# Side-chain substitutions in a nanobody directed at a bacterial tautomerase

The target is a tautomerase family protein from Actinomycetota, possibly a single domain of it, and the binder is a 117-residue nanobody.

Target sequence: MPVIDITLLRGRTPEQIRAIADAVHDALVQEFGVPVEDRFQVIHQCDRHELIYDRTFMGGPRTDGFVMLRVVAGQERPVAVKQAFFKAAVANLGSRAGVEAEDVFVMLDTVSLTDLSVAGGRPFDPPHLRHGGG

Starting nanobody: QVQLVESGGGLVQAGGSLRLSCAASGILVSNYVMAWYRQDPGKQRALVARIWRSGILEYDDSVKGRFTISRDNAKNTVHLQMNSLKPEDTAVYYCNANLFSPRNDYWGQGTQVTVSS

The predicted pose of the binder on its target:
């Protein structure tokens, strides 16, 4: 059950925003092995003074089409799986939403399952929920 | 209803081979992260091998080079080829289908593998 913050400049239509959100979610489903229905996304549409980014830091040039993704996941994935996600996100954003590859910034943040309460103040990590059925 | 049915376990001499099979129904193995776990008496199940949806493979260090996980999407099965078996490989082996979610975590009943010296 990852949570994704999608941060970008204001100016896109709701349809364009939906295409971006779907492209990112589909990459997550494919590469991180999460259910399609486990979807939590926040779209931050920023005015120019609210989103400040270097146009050429280790890539670019970045444009006004810049998209920053912060993905918070409850379990660490292997490095190869993380790298496959980076590629899938860029590919999907390009083909489905017209986002340039050099405009895609991705940061992964892994939290413990014990850091999560998704409803009612209840712990997320129940004792019987293990890959061993136990 | 989801079912995972393991087969192919048994008794084998050290140095021998076994091929475990997991037949799935109610899900498509191509849609899940598929894995084999082992369980020793009194211990929690431990990951042996995993195949991610994209085909990326993950192995416990103790089995690298000896075990191979594979997936047959057409037959809706997952396999564990176990070569160069050692007595310490003796355990119950379980097939798992998971999407790292409480709602999408399925297990077979397990198959015994016993390796005699």
């Amino acid at each position: 059950m990852p949570v994704i913050d999608i941060t970008l400049l204001r100016g896109r239509t709701p349809e364009q925003i939906r295409a971006i959100a779907d492209a990112v979610h589909d990459a997550l489903v494919q590469e991180f092995g999460v259910p399609v229905e486990d979807r939590f996304q926040v779209i931050h549409q920023c005015d120019r003074h609210e989103l400040i980014y270097d146009r050429t830091f280790m890539g670019g040039p970045r444009t006004d089409g810049f998209v920053m993704l912060r993905v918070v996941a409850g379990q660490e994935r292997p490095v190869a799986v993380k790298q496959a996600f980076f590629k899938a996100a860029v590919a999907n954003l390009g083909s489905r939403a017209g986002v340039e590859a050099e405009d895609v910034f991705v940061m992964l943040d892994t939290v413990s399952l014990t850091d999560l309460s998704v409803a009612g103040g209840r712990p997320f990590d129940p004792p019987h929920l293990r890959h061993g059925g136990g | 209803q989801v079912q995972l049915v393991e087969s192919g376990g048994g008794l084998v001499q050290a140095g021998g081979s076994l091929r475990l099979s997991c037949a799935a129904s109610g899900i498509l193995v191509s849609n899940y992260v598929m894995a084999w776990y082992r369980q020793d008496p009194g211990k929690q199940r431990a990951l042996v091998a995993r195949i991610w949806r994209s085909g990326i493979l993950e192995y416990d260090d103790s089995v690298k080079g000896r075990f191979t996980i594979s997936r047959d999407n057409a037959k809706n099965t997952v396999h564990l080829q176990m070569n160069s078996l050692k007595p310490e490989d003796t355990a119950v082996y379980y097939c798992n289908a998971n999407l790292f979610s409480p709602r999408n975590d399925y297990w077979g009943q397990g198959t015994q593998v016993t390796v005699s010296s």

The site comprises the target's helix end and loop at V29–D38, a loop and helix at Q75–A84, and the C-terminal stretch from F124 onward. Initially, the binder's CDR2 meets the target's V29, E31 and R77–V81, while its CDR3 covers G33–P35, D38 and F124. Numbering is sequential along each chain, not by an antibody scheme.

All structures here are computed, and designs are judged by prediction rather than by measured affinity. Each design modifies, and is compared with, the reference: the best design so far, beginning with the starting nanobody.

## V33N and S54G

Together, V33N and S54G give a predicted gain. In CDR1, valine only grazes the target's G33, whereas asparagine packs against it and hydrogen-bonds to its backbone. In CDR2, serine's hydrogen bond to the target's E31 gives way to a backbone-to-backbone bond between glycine and Q30. The binder's F100 also engages the target's H128, while its R53 loses a bond to V29. Both substitutions plausibly suit exposed target backbone, though their contributions cannot be separated. This design becomes the reference.

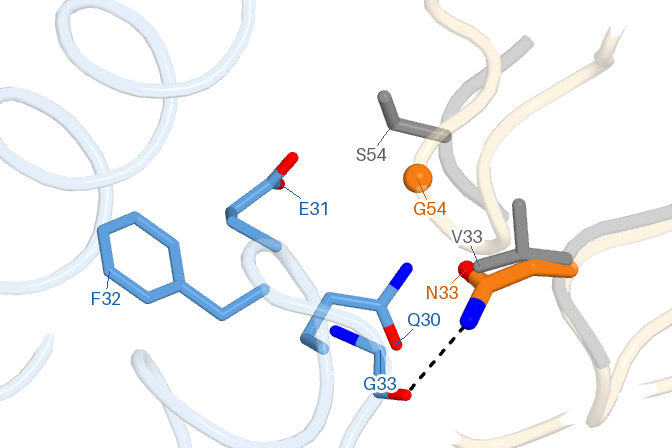
V33N and S54G beside the target's Q30–G33, with old side chains in gray, new ones in orange and target residues in blue. Dashes in these pictures mark polar contacts in a single prediction; only those that persist from model to model count as bonds in the text.

## S101V

S101V leaves the modelled interface about as good as before. Valine at this CDR3 position packs on the target's P35 as serine does, but the backbone hydrogen bonds from binder positions 100 and 101 to H128 disappear. These bonds may matter little, or the nonpolar side chain may compensate. Serine stays.

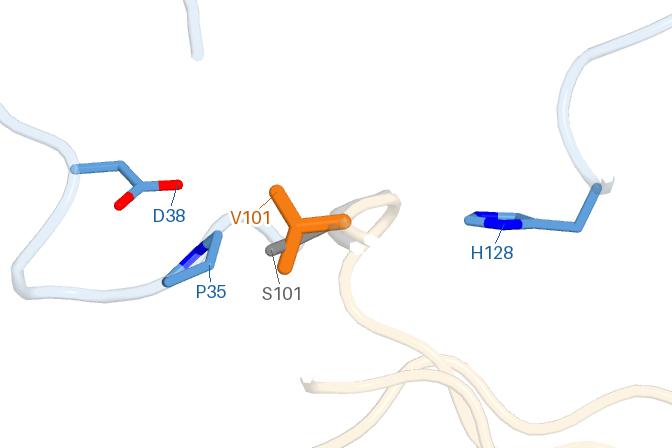
S101V with the target's P35, D38 and H128.

## L99H and D105H

With L99H and D105H, both in CDR3, the nanobody is expected to be a much weaker binder. Leucine covers the target's G33, V34 and P35, while histidine packs only on the latter pair. H105 still touches the target's H128 but lacks aspartate's bond to its backbone, and the binder's N33 shifts its bond from G33 to F32. A polar ring may suit the nonpolar V34–P35 surface poorly, but either substitution could be responsible. Neither is kept.

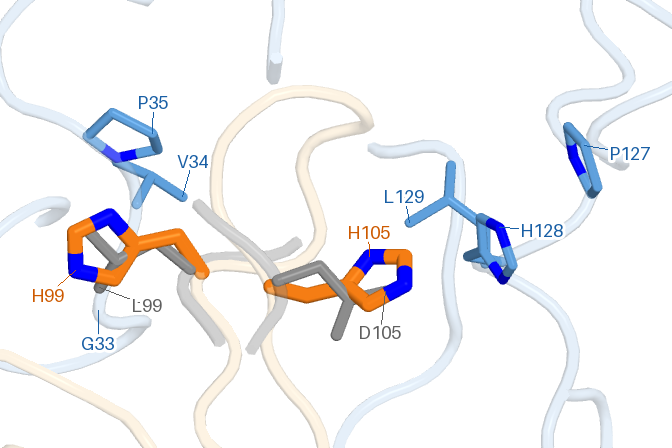
L99H and D105H with the target's G33–P35 and P127–L129.

## D105Y

D105Y is expected to enhance affinity. Tyrosine gives up aspartate's hydrogen bond to the backbone of the target's H128 and packs on both P127 and H128, while the binder's F100 stops packing on H128. A broad aromatic face against proline and histidine rings appears to be worth more than the lost bond. The reference now includes Y105.

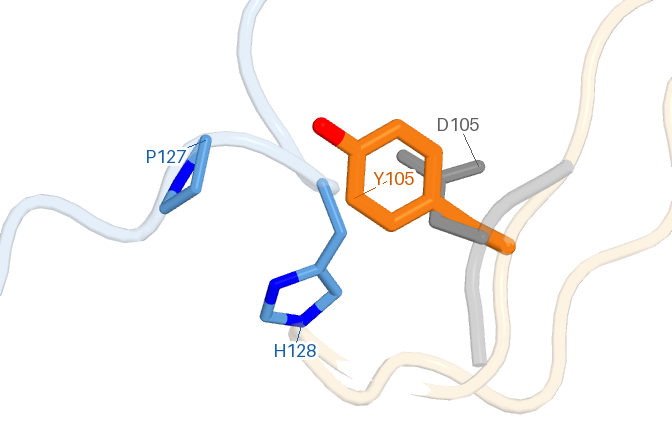
D105Y with the target's P127 and H128.

## I56M and F100N

The modelled interface deteriorates sharply with I56M and F100N. In CDR2, methionine keeps isoleucine's contacts with the target's A80 and V81 but misses A84. In CDR3, asparagine hydrogen-bonds to the backbone of the target's F32, yet forfeits phenylalanine's packing on Q75 and L129. Reduced packing at either position could explain the result, and both substitutions are discarded.

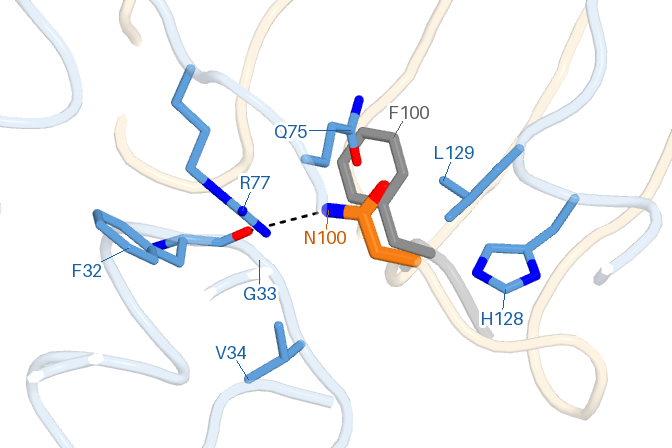
F100N with the target's F32–V34, Q75, R77, H128 and L129.

## L99T

L99T produces a large predicted loss. Of the target's G33, V34 and P35, the shorter threonine reaches only P35. The binder's S101 gains a hydrogen bond to the target's D38, and its R103 a salt bridge with E37, but these apparently cannot replace leucine's nonpolar coverage. Leucine is retained.

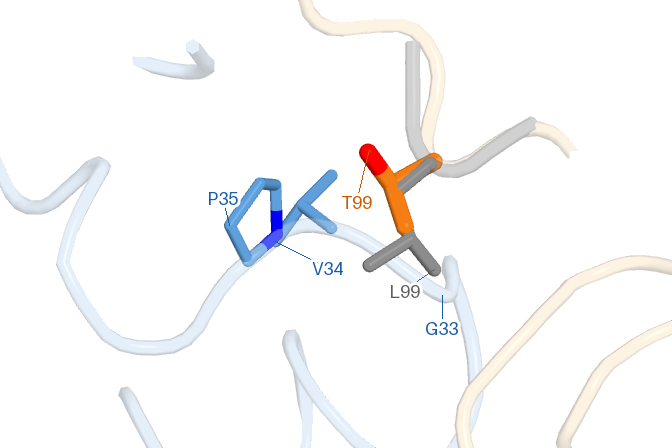
L99T with the target's G33–P35.

## W52Y and L99I

Combining W52Y with L99I makes a far poorer predicted binder, for which no reliable placement on the target emerges. In the reference, the CDR2 tryptophan spans the target's F32, R77, P78 and V81, and leucine covers G33–P35. A smaller ring or a differently branched chain might disrupt these fits, but there are no dependable new contacts to examine. The reference is unchanged.

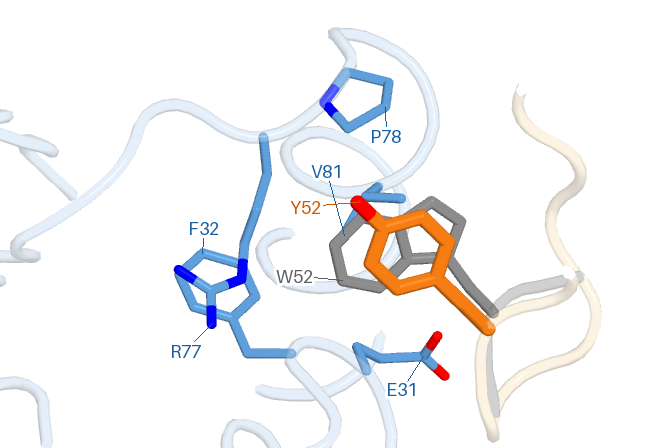
W52Y with the target's E31, F32, R77, P78 and V81.

## L99R

L99R is expected to reduce affinity greatly. Arginine packs on the same target residues as leucine, G33–P35, so lost coverage is not the explanation. Nearby, the binder's N33 stops packing on G33 and bonds to the F32 backbone, while its R53 picks up V29 and G33. Placing a charge against a nonpolar patch may be the cost, and arginine is not adopted.

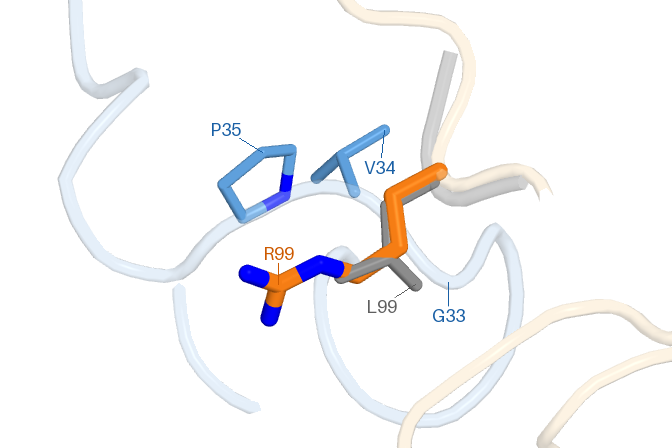
L99R with the target's G33–P35.

## N98D and R103Y

The modelled interface improves with N98D and R103Y, both in CDR3. Position 98 only brushes the target's G33 and H128 in either form, and position 103 has no persistent target contact before or after. Instead, the binder's P102 moves from the target's H128 onto F124 and P126, and its F100 loses a backbone bond to H128. The effect is probably indirect, through loop shape or the more negative charge. Both substitutions enter the reference.

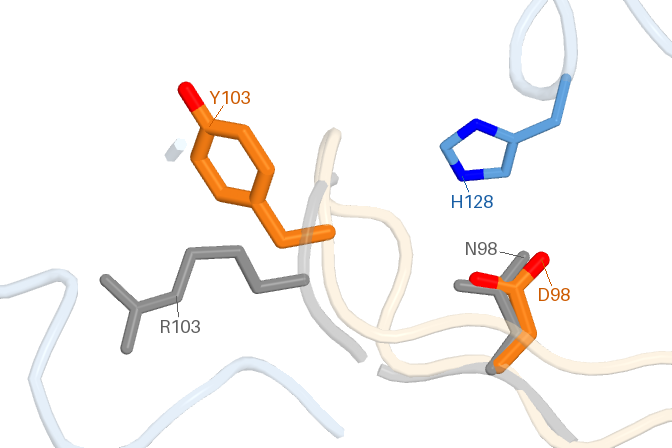
N98D and R103Y with the target's H128.

## F100Y and Y105R

A large predicted loss follows F100Y and Y105R. At position 100, phenylalanine rests on the target's L129, whereas tyrosine packs on R77. R105 keeps contact with the target's H128 and adds a hydrogen bond to its backbone. That bond may be a poor exchange for an aromatic ring, or leaving L129 may be costly; the pairing leaves this open. Neither is carried forward.

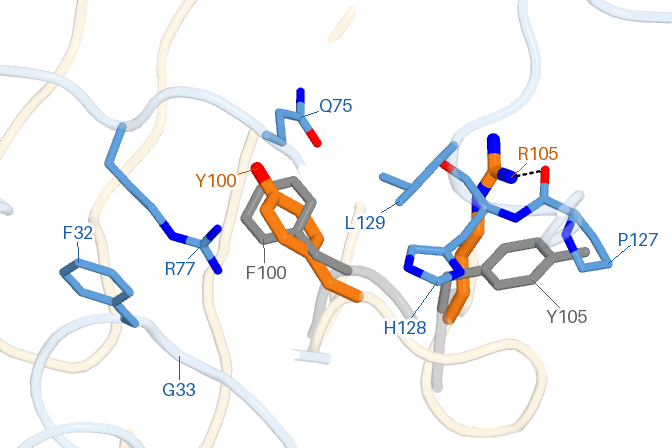
F100Y and Y105R with the target's Q75, R77 and P127–L129.

## L99F

L99F yields a much poorer predicted binder. Leucine in the current reference packs on the target's V34 and P35, but phenylalanine retains only P35, while the binder's R53 settles against G33. Hydrophobicity alone seems insufficient, perhaps because a rigid ring cannot follow the surface as leucine does. The reference keeps L99.

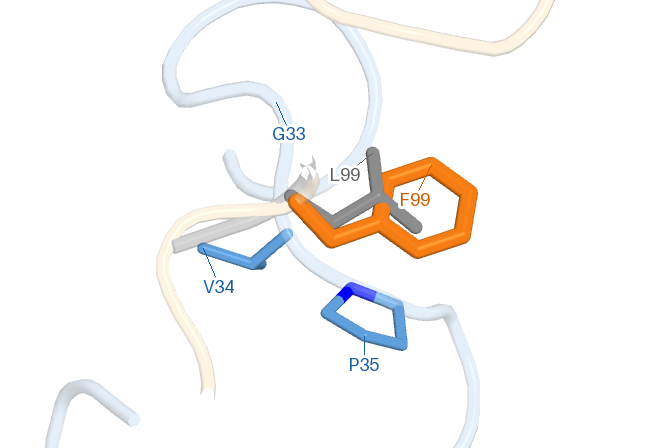
L99F with the target's G33–P35.

## D98N and Y105D

Restoring the starting residues through D98N and Y105D is expected to give a weaker binder. Aspartate still packs on the target's H128, and position 98 remains peripheral, but the binder's P102 loses F124 and P126. Since Y103 is still present, it seems unable to sustain that packing alone. The reference retains D98 and Y105.

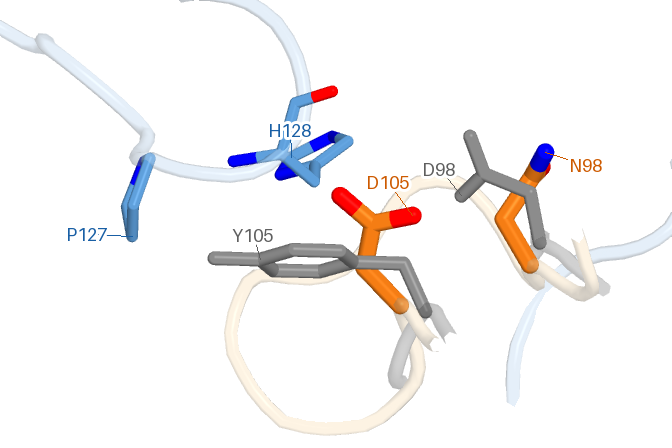
D98N and Y105D with the target's P127 and H128.

## Y105Q

With Y105Q, the modelled interface deteriorates. Glutamine and tyrosine both pack on the target's H128, so the contact partners do not explain the difference. The result is consistent with a flat aromatic ring fitting histidine better than a flexible amide does, and tyrosine stays.

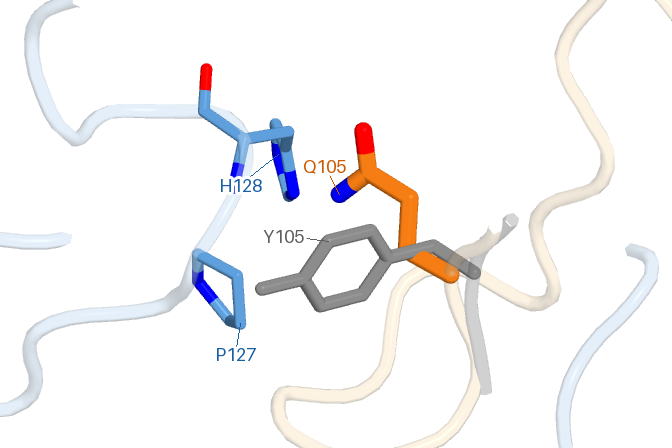
Y105Q with the target's P127 and H128.

## N33R and P102K

N33R and P102K bring a severe predicted loss, and the nanobody can no longer be placed with confidence. In the reference, asparagine bonds to the backbone of the target's G33, and proline packs on F124 and P126. Long, charged chains could disturb either fit, and removing proline may loosen CDR3, but these remain conjectures. The pair is dropped.

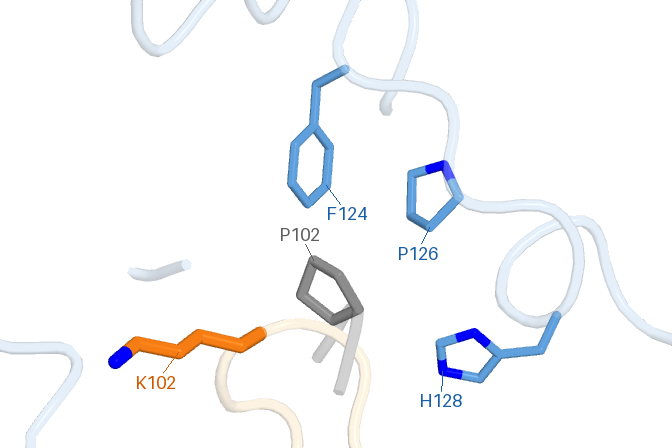
P102K, laid onto the reference's pose, with the target's F124, P126 and H128.

## I56L

I56L is expected to reduce affinity. Leucine keeps the target's A80 and V81 but, like methionine earlier, misses A84; the binder's E58 also loses its packing on P78. Isoleucine's branch next to the backbone probably fits this helix face better, and it is retained.

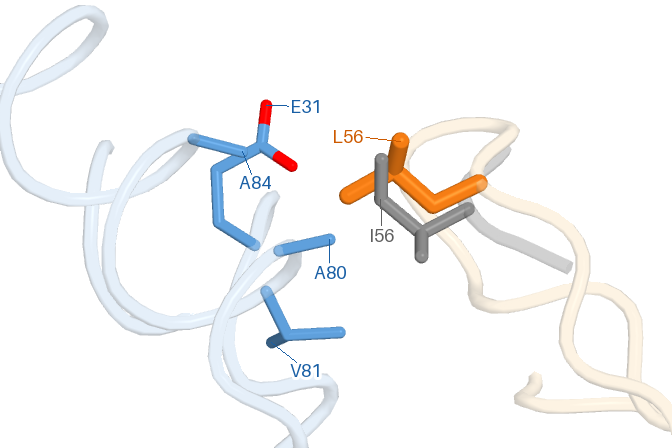
I56L with the target's E31, A80, V81 and A84.

## N33S and R53T

The design carrying N33S and R53T is a poorer predicted binder. Serine makes no lasting contact, losing asparagine's bond to the target's G33. In CDR2, threonine replaces a loosely touching arginine, packs on G33 and hydrogen-bonds to the backbone of Q30 and G33. Asparagine's bond may outweigh these additions, though neither substitution is tested alone. The reference stands.

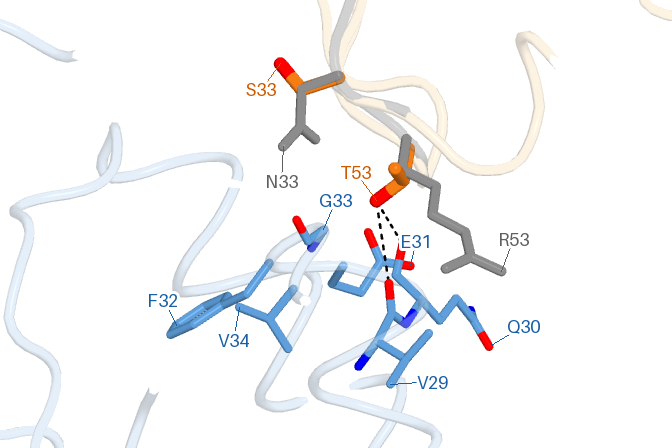
N33S and R53T with the target's V29–V34.

## G54A

G54A results in a predicted loss. Glycine's backbone bond to the target's Q30 disappears, alanine only skims Q30 and E31, and the binder's I56 loses A84. Even a methyl group may obstruct the close approach, or disfavor a backbone conformation open to glycine. Glycine is kept.

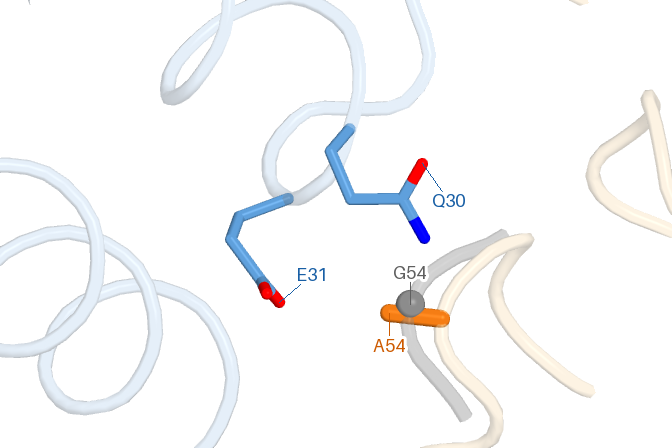
G54A with the target's Q30 and E31.

## The final design

The best design overall carries V33N, S54G, N98D, R103Y and D105Y. Its interface is modelled with confidence, and it is expected to be a much stronger binder than the starting nanobody.

Final sequence: QVQLVESGGGLVQAGGSLRLSCAASGILVSNYNMAWYRQDPGKQRALVARIWRGGILEYDDSVKGRFTISRDNAKNTVHLQMNSLKPEDTAVYYCNADLFSPYNYYWGQGTQVTVSS

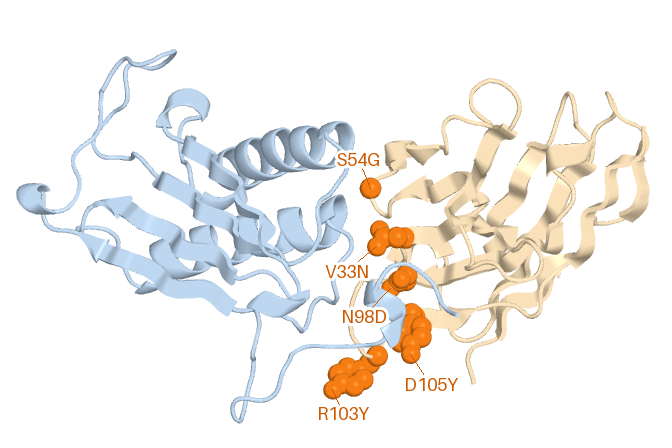
The final complex, with the target in pale blue, the binder in pale orange and side chains that differ from the start as orange spheres.

## What the target wants from a binder

The predictions favor closely fitted nonpolar side chains. The clearest cases are leucine at binder position 99 against the target's V34 and P35, isoleucine at 56 against A80, V81 and A84, and tyrosine at 105 against H128. The binder's W52 on F32, R77, P78 and V81, its F100 on L129, and its P102 on F124 and P126 also appear worth preserving, although each is altered only alongside another substitution.

Along the target's Q30–G33, the models favor hydrogen bonds to the backbone, made by glycine at binder position 54 and asparagine at 33. D98 and Y103 are favored as a pair, probably for indirect reasons, while position 101 accepts serine or valine.

The predictions argue against short polar, charged or aromatic replacements for L99, against even a methyl group at 54, and against assuming that leucine and isoleucine are interchangeable. They also argue against trading packing for extra hydrogen bonds or salt bridges, since several designs acquire such bonds and are still poorer predicted binders.